Point mutations in a minibinder directed at a DUF5333 protein

The starting design was a helical minibinder of 90 residues, set against a largely helical surface of a DUF5333 domain-containing protein from Rhodobacterales. The work included no binding measurements, and every structure and effect described here came from structure prediction.

Target sequence: MTLRPLCLTLAALLTSAPAFADLKDERRISEGLITVGIAYEISEVCPDISARKIRGLRYLLALKSAASGLGYSSDEIDAYIDDDVEKDRLEVIARQRLAALGARKGDVAAHCAVGRAQVAQDTQVGRLLNPR

Starting design: DEDDDDDISEEDWRLFFEAARRGDADGAIEYLREGLERLKNPKVREEFLRLLGKKDNRELRRIIREKAAELRRKLGEFFALFLAFRLLLR

The two are predicted to dock like this:
């Protein structure tokens, strides 16, 4: 007979959350991913604005460093990134924020205007864009 | 430094994203490596090339092949950035 089921139950009460719940609750990580997604959506829709891909990749490396500094393992970070439900959730938020900024789906001119405003206001989104 | 992005053309990026979207894992990895080799800042170039080579492309190939249909959907560049993020984090 083993007491591992009892010990497991007690440990579960003490830890309470699965690994995905913790990264999902890390707003710096999810907000950073949303920021990158907004910038790339603007650059995809607006022909006059390009995304700064190297700057974006360096920004993602900084997000990884932040997650690692919080104690998340590479496996936990990979599992979070590979979570299709979380990916869909972040895509919905990115589109909602673009709409709130005035850039509705299909509106090319509005996406260009939002992108230029983000650059002019020196937002994190704007730092990832190269206006022409 | 913001000038690093001037070293890689939009056409170079387009070739990478189009290869990834069609599931051409070998082509996508080759375009990405060729683009990174154009970076003029040796510290930045060596950092990203090390990350690409250190992250064996076997897993990246599998991801590209399995996710090609999603890459052809909306926010394709957002998803391709998730692939790059995953490569650089592994």
């Amino acid at each position: 007979m083993t007491l591992r089921p009892l010990c497991l139950t007690l440990a579960a009460l003490l830890t309470s959350a699965p690994a995905f719940a913790d990264l999902k609750d890390e707003r710096r990580i999810s907000e950073g991913l949303i920021t990158v997604g907004i910038a790339y959506e603007i650059s995809e829709v607006c022909p006059d604005i390009s995304a700064r891909k190297i700057r974006g990749l360096r920004y993602l490396l900084a997000l990884k460093s932040a997650a690692s500094g919080l104690g998340y393992s590479s496996d936990e970070i990979d599992a979070y990134i590979d979570d299709d439900v979380e990916k869909d959730r972040l895509e919905v938020i990115a589109r909602q924020r673009l709409a709130a900024l005035g850039a509705r789906k299909g509106d090319v001119a509005a996406h260009c205007a939002v992108g230029r405003a983000q650059v002019a206001q020196d937002t994190q989104v704007g730092r990832l864009l190269n206006p022409r | 430094d913001e000038d690093d992005d001037d070293d890689i053309s939009e056409e170079d990026w387009r070739l990478f994203f189009e290869a990834a979207r069609r599931g051409d894992a070998d082509g996508a990895i080759e375009y990405l490596r060729e683009g990174l080799e154009r970076l003029k800042n040796p510290k930045v170039r060596e950092e990203f090339l090390r990350l690409l080579g250190k992250k064996d492309n076997r897993e990246l190939r599998r991801i590209i092949r399995e996710k090609a249909a999603e890459l052809r959907r909306k926010l394709g560049e957002f998803f391709a950035l998730f692939l790059a993020f995953r490569l650089l984090l592994r």

The binder's fifth helix supplied much of the interface. Its Phe78, Leu81, Phe82, Phe85 and Leu88 lay along a mostly nonpolar surface that included target Leu33, Val36, Gly37, Tyr40, Leu57, Leu60 and Ile81. From the third helix, binder Phe48 reached target Leu57, Arg58 and Leu61. The acidic N-terminal loop and first helix met the target's basic stretch from Arg52 to Arg55, while binder Lys67, Arg86 and Arg90 formed salt bridges with target Asp84, Asp82 and Asp78, respectively. Each variant was built from, and compared with, the best design at that point, called the incumbent.

1. Glu70Ala, in the binder's fourth helix, left predicted binding essentially unchanged. The glutamate had formed a salt bridge with target Lys87 while lying close to the like charge of target Asp84. Alanine made no lasting contact, and binder Phe48 gained one with target Ile54. Removing an attraction and a repulsion together may have had little net effect. The starting design remained the incumbent.

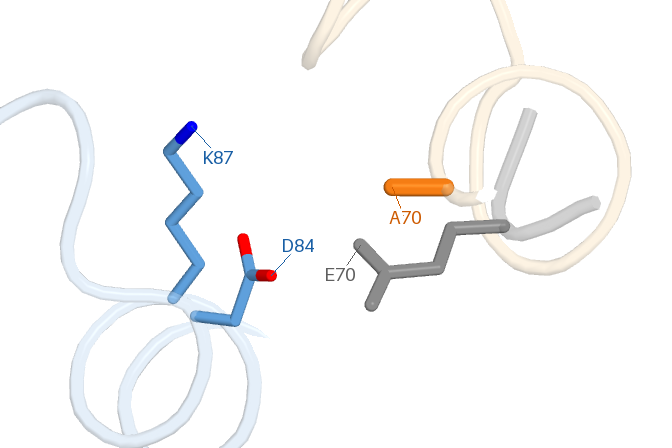
Glu70Ala beside target Asp84 and Lys87, with the old side chain in gray, the new one in orange and target residues in blue. Only one of the repeated predictions is pictured each time, with dashes for its possible hydrogen bonds; the text goes by what most predictions agree on, which may be fewer bonds.

2. For Glu47Gln, in the third helix, the predicted effect was neutral. Glu47 had only grazed target Arg58 and Leu61, and the similarly sized but uncharged glutamine grazed Leu61 alone. Binder Asp3 also came to rest against target Arg52. The charge at this peripheral position appeared to contribute little, and the mutation was not retained.

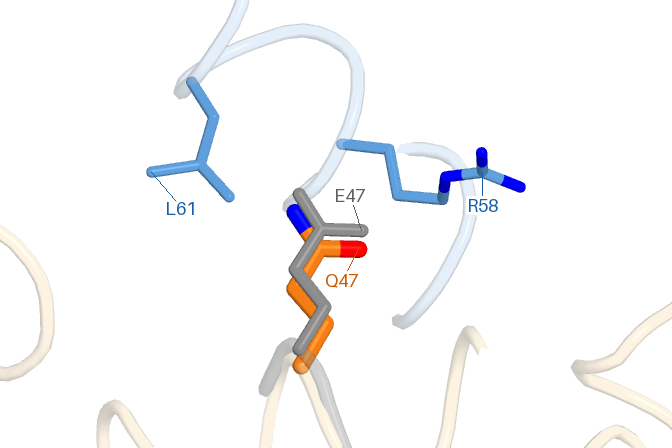
Glu47Gln with target Arg58 and Leu61.

3. The Glu70Met variant was predicted to bind about as tightly as the incumbent and was set aside. Methionine lay against target Asp84 without repelling it, but could not preserve the salt bridge to Lys87. Together with the alanine result, this suggested that neither charge nor side-chain length mattered much at position 70.

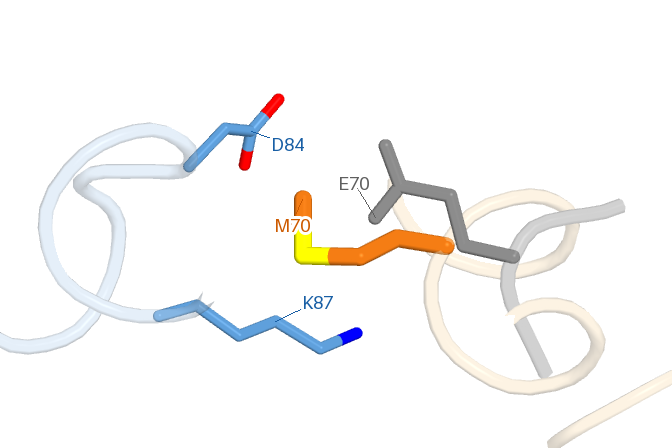
Glu70Met with target Asp84 and Lys87.

4. Glu47Ile made no appreciable difference to predicted binding. The branched, nonpolar side chain lost the glutamate's marginal contacts with target Arg58 and Leu61 and established no stable replacement. A hydrophobic residue generally helps only if it can be buried, and this position seemed too remote for that. Glu47 was kept.

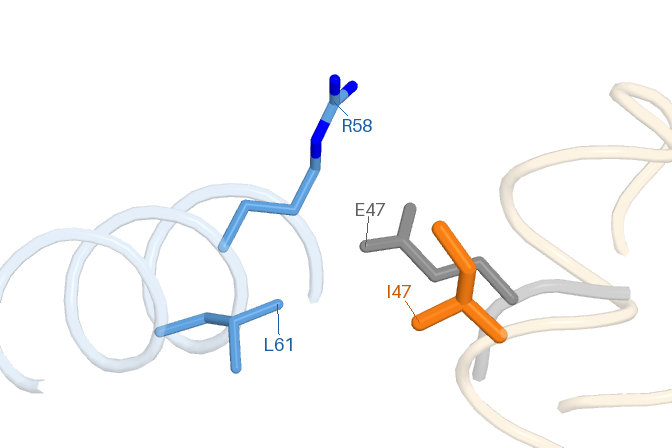
Glu47Ile with target Arg58 and Leu61.

5. Lys74Glu reversed a charge in the loop before the fifth helix, with a neutral predicted effect. Neither side chain engaged the target consistently. Elsewhere, binder Arg86 gained a salt bridge to target Asp84, Leu89 met target Leu60, and Arg90 met target Asp82, while binder Phe82 lost touch with target Ile81. These rearrangements brought no net benefit, so the incumbent stood.

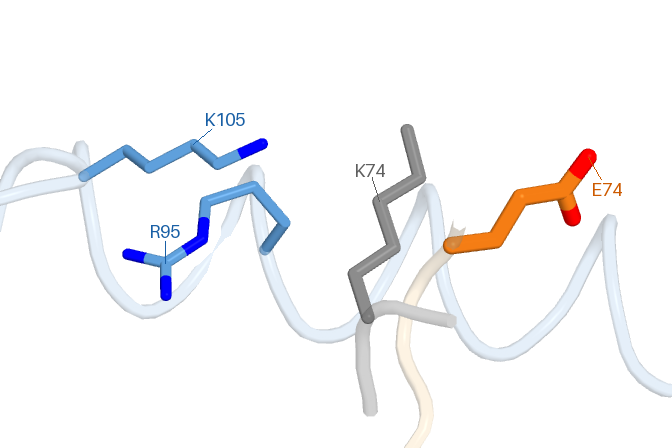
Lys74Glu with target Arg95 and Lys105.

6. With Leu88Gln, in the fifth helix, predicted binding again stayed level. The leucine had rested on target Leu57, whereas the polar glutamine found no regular partner, and binder Leu81 lost its contact with target Tyr40. Target Leu57 had also been covered by binder Phe48 and Leu81, which may explain why Leu88 was dispensable. The variant was not carried forward.

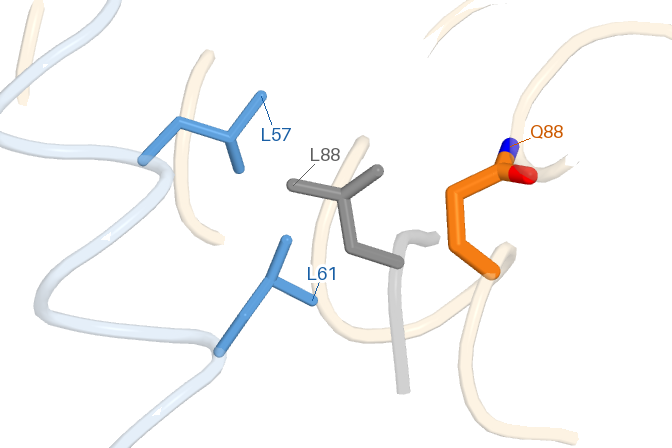
Leu88Gln with target Leu57 and Leu61.

7. Arg90Ala, at the binder's C-terminus, was predicted to bind more tightly. The arginine had lain against target Asp78 and formed a salt bridge with it, and alanine preserved neither interaction. Binder Phe85, however, gained a contact with target Leu61. An exposed salt bridge at a flexible chain end is often worth little, and its removal may have let the helix settle better on the nonpolar surface, although the contacts did not establish this. The variant became the incumbent.

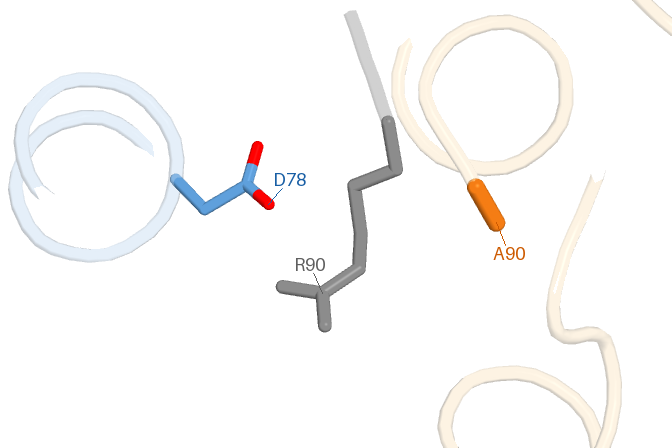
Arg90Ala with target Asp78.

8. Leu51Arg, in the third helix, had no clear predicted effect. In the incumbent, Leu51 only brushed target Leu61, and the longer arginine made fuller contact with it. Binder Lys67 gained a salt bridge to target Asp82, while binder Asp3 lost one to target Arg55. The gains and the loss may have offset each other, and the Arg90Ala design remained the incumbent.

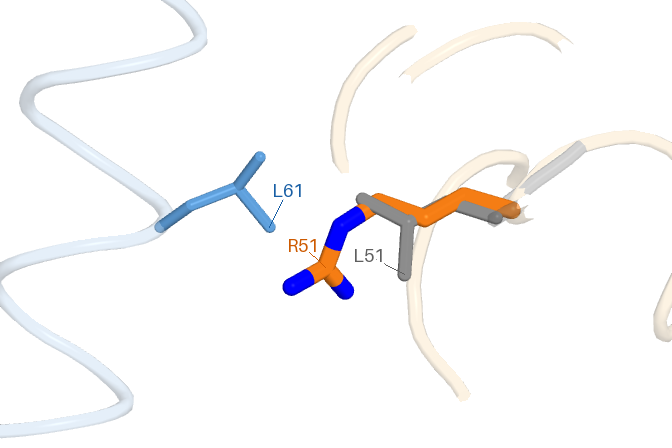
Leu51Arg with target Leu61.

9. The predicted effect of Phe48Ala, also in the third helix, was strongly negative. The phenyl ring had sat against target Leu57, Arg58 and Leu61, and without it the binder could no longer be placed reliably on the target. A methyl group could not cover the same surface, so the ring probably served as an anchor, though it may also have supported the binder's own fold. Phe48 was retained.

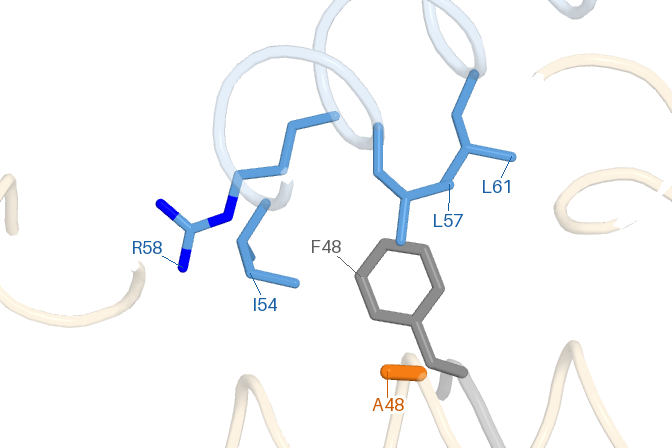
Phe48Ala with target Ile54, Leu57, Arg58 and Leu61.

10. Trp13Phe, in the first helix, gave a variant predicted to bind more tightly. Tryptophan had contacted target Lys53 and Ile54, whereas the smaller ring contacted only Lys53. The binder's N-terminal loop also rearranged. Its Asp7 settled against target Arg52 and Lys53 and hydrogen-bonded to the Lys53 backbone, while Asp3 lost salt bridges to target Arg52 and Arg55, and Asp4 lost one to Arg58. The reduced bulk may have allowed a closer fit to the target backbone that outweighed those ion pairs. Trp13Phe joined Arg90Ala in the incumbent.

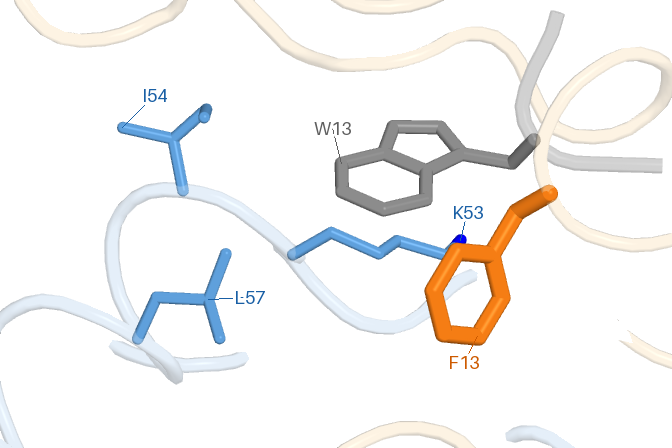
Trp13Phe with target Lys53, Ile54 and Leu57.

11. Asp6Asn, in the N-terminal loop, left the predicted strength of binding where it was. Neither aspartate nor asparagine made sustained contact with the target. Although this loop faced a basic region, removing a charge that had no partner appeared to cost little. The incumbent was unchanged.

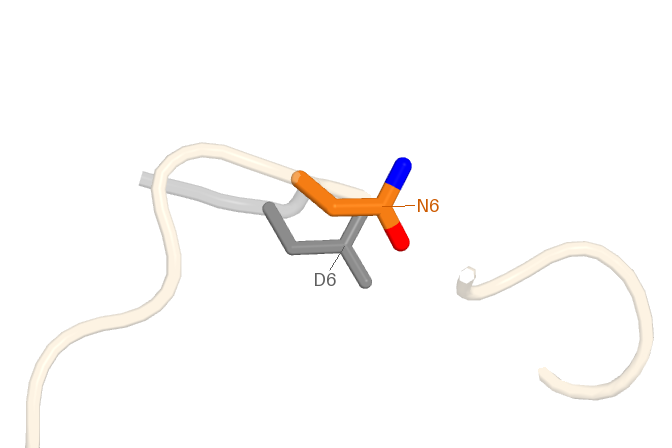
Asp6Asn, with no target residue near enough to be drawn.

12. Leu51Arg was introduced again, now in the presence of Phe13, and its predicted effect was positive. In this incumbent Leu51 had no persistent contact with the target, and arginine reached Leu61 only lightly. The other changes lay in and just beyond the fifth helix. Binder Phe78 gained target Lys87, Ala90 met target Asp78, and Leu89 moved from target Lys64 to Leu57, which binder Leu88 vacated. The faint contact of Arg51 hardly explained the improvement, which may have come from this repacking. The contrast with variant 8 suggested that the mutation's value depended on its background. It was adopted into the incumbent.

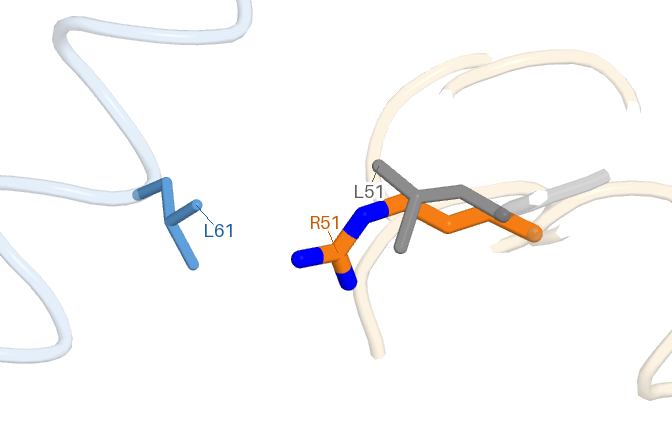
Leu51Arg in the Phe13 background, with target Leu61.

13. The Phe78Ala variant, altered in the fifth helix, was predicted to bind more weakly. The ring had spanned target Val36, Gly37, Tyr40, Lys87 and Glu91, whereas alanine only skimmed Tyr40. Binder Phe82 lost target Ile81, and hydrogen bonds from binder Lys67 to the target Asp82 backbone and from the binder Glu77 backbone to target Glu44 disappeared. New contacts of binder Phe48 and Arg51 with target Leu61, and a salt bridge from binder Lys74 to target Glu91, did not compensate. Glycine leaves a hollow on a helix surface, and the ring probably filled the one at Gly37. The mutation was rejected.

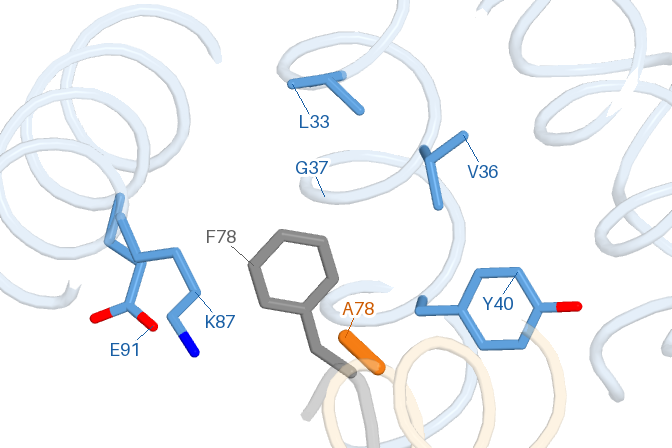
Phe78Ala with target Leu33, Val36, Gly37, Tyr40, Lys87 and Glu91.

14. Phe82Tyr added a hydroxyl to another ring on the same helix, and the predicted effect was negative. Phenylalanine had nestled among target Leu33, Leu60, Ile81 and Lys87. Tyrosine gave up those contacts and hydrogen-bonded to target Asp82 instead. Binder Lys67 lost its bond to the Asp82 backbone, Phe78 lost target Lys87, and Leu89 shifted from target Leu57 back to Lys64, while Leu88 regained target Leu57 and Arg51 pressed closer to Leu61. The hydroxyl was probably unsuited to the largely nonpolar pocket and drew the ring toward a polar partner. Phe82 was kept.

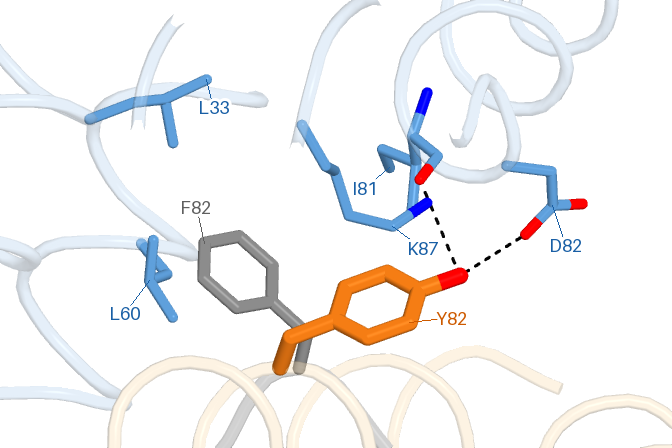
Phe82Tyr with target Leu33, Leu60, Ile81, Asp82 and Lys87.

15. Asp4Glu, in the N-terminal loop, was predicted to bind much as the incumbent did. Both residues hydrogen-bonded through their backbone to target Arg52, and the longer glutamate also lay against target Arg55 and formed a salt bridge with it. An added ion pair on a mobile, exposed loop apparently yielded little, and the mutation was not adopted.

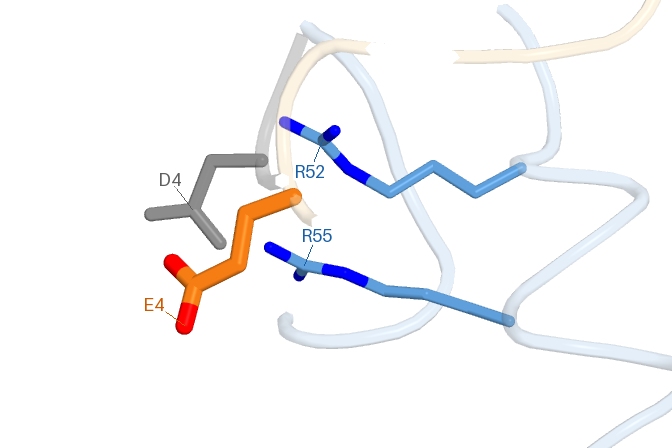
Asp4Glu with target Arg52 and Arg55.

16. Asp4Arg had a strongly negative predicted effect. Asp4 had formed a backbone hydrogen bond with target Arg52, but with arginine in its place no dependable arrangement of the complex emerged. Since glutamate had been tolerated, the likeliest cause was repulsion between the new positive charge and target Arg52 and Arg55, though the greater bulk may have contributed. The incumbent was retained.

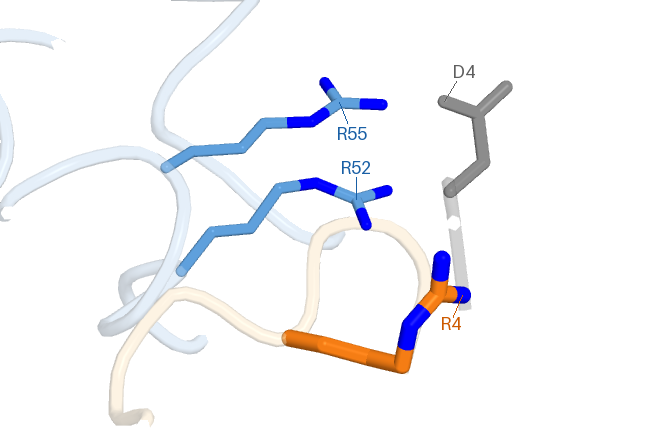
Asp4Arg laid onto the earlier design's pose, with target Arg52 and Arg55.

The best design overall was variant 12, which carried Trp13Phe, Leu51Arg and Arg90Ala. It was predicted to bind far more tightly than the starting design, and its interface was modelled with confidence.

Final design: DEDDDDDISEEDFRLFFEAARRGDADGAIEYLREGLERLKNPKVREEFLRRLGKKDNRELRRIIREKAAELRRKLGEFFALFLAFRLLLA

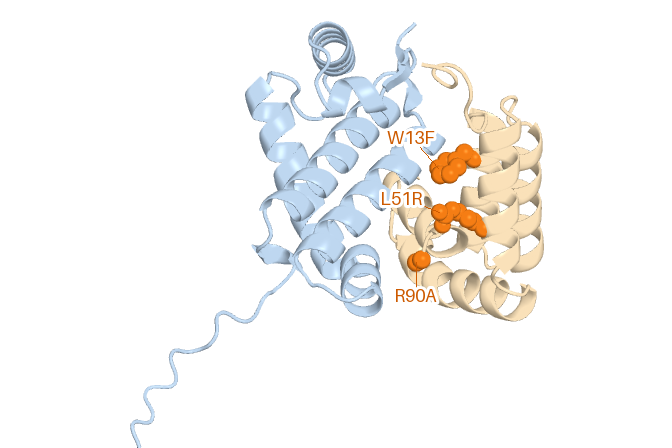
The whole final complex, with the target in pale blue, the binder in pale orange and the side chains that differ from the start as orange spheres.

Taken together, the predictions favored an interface carried by aromatic rings at binder positions 48, 78 and 82. Phe48 covered target Ile54 and Leu57 in the final model, Phe78 lay over Val36, Gly37 and Tyr40, and Phe82 occupied the site lined by Leu33, Leu60 and Ile81. Binder Leu81, Phe85 and Leu89 extended this nonpolar face, although they were not varied. Beside the target's basic stretch, the predictions favored an acidic residue at binder position 4 and phenylalanine over tryptophan at 13. They also preferred alanine to arginine at 90 and, once Phe13 was present, arginine to leucine at 51. Positions 6, 47, 70, 74 and 88 tolerated the substitutions tried, and additional exposed salt bridges were a poor guide to improvement. The changes to avoid, by these predictions, were truncating the rings at 48 or 78, adding a hydroxyl at 82, and placing a positive charge at position 4, beside target Arg52 and Arg55.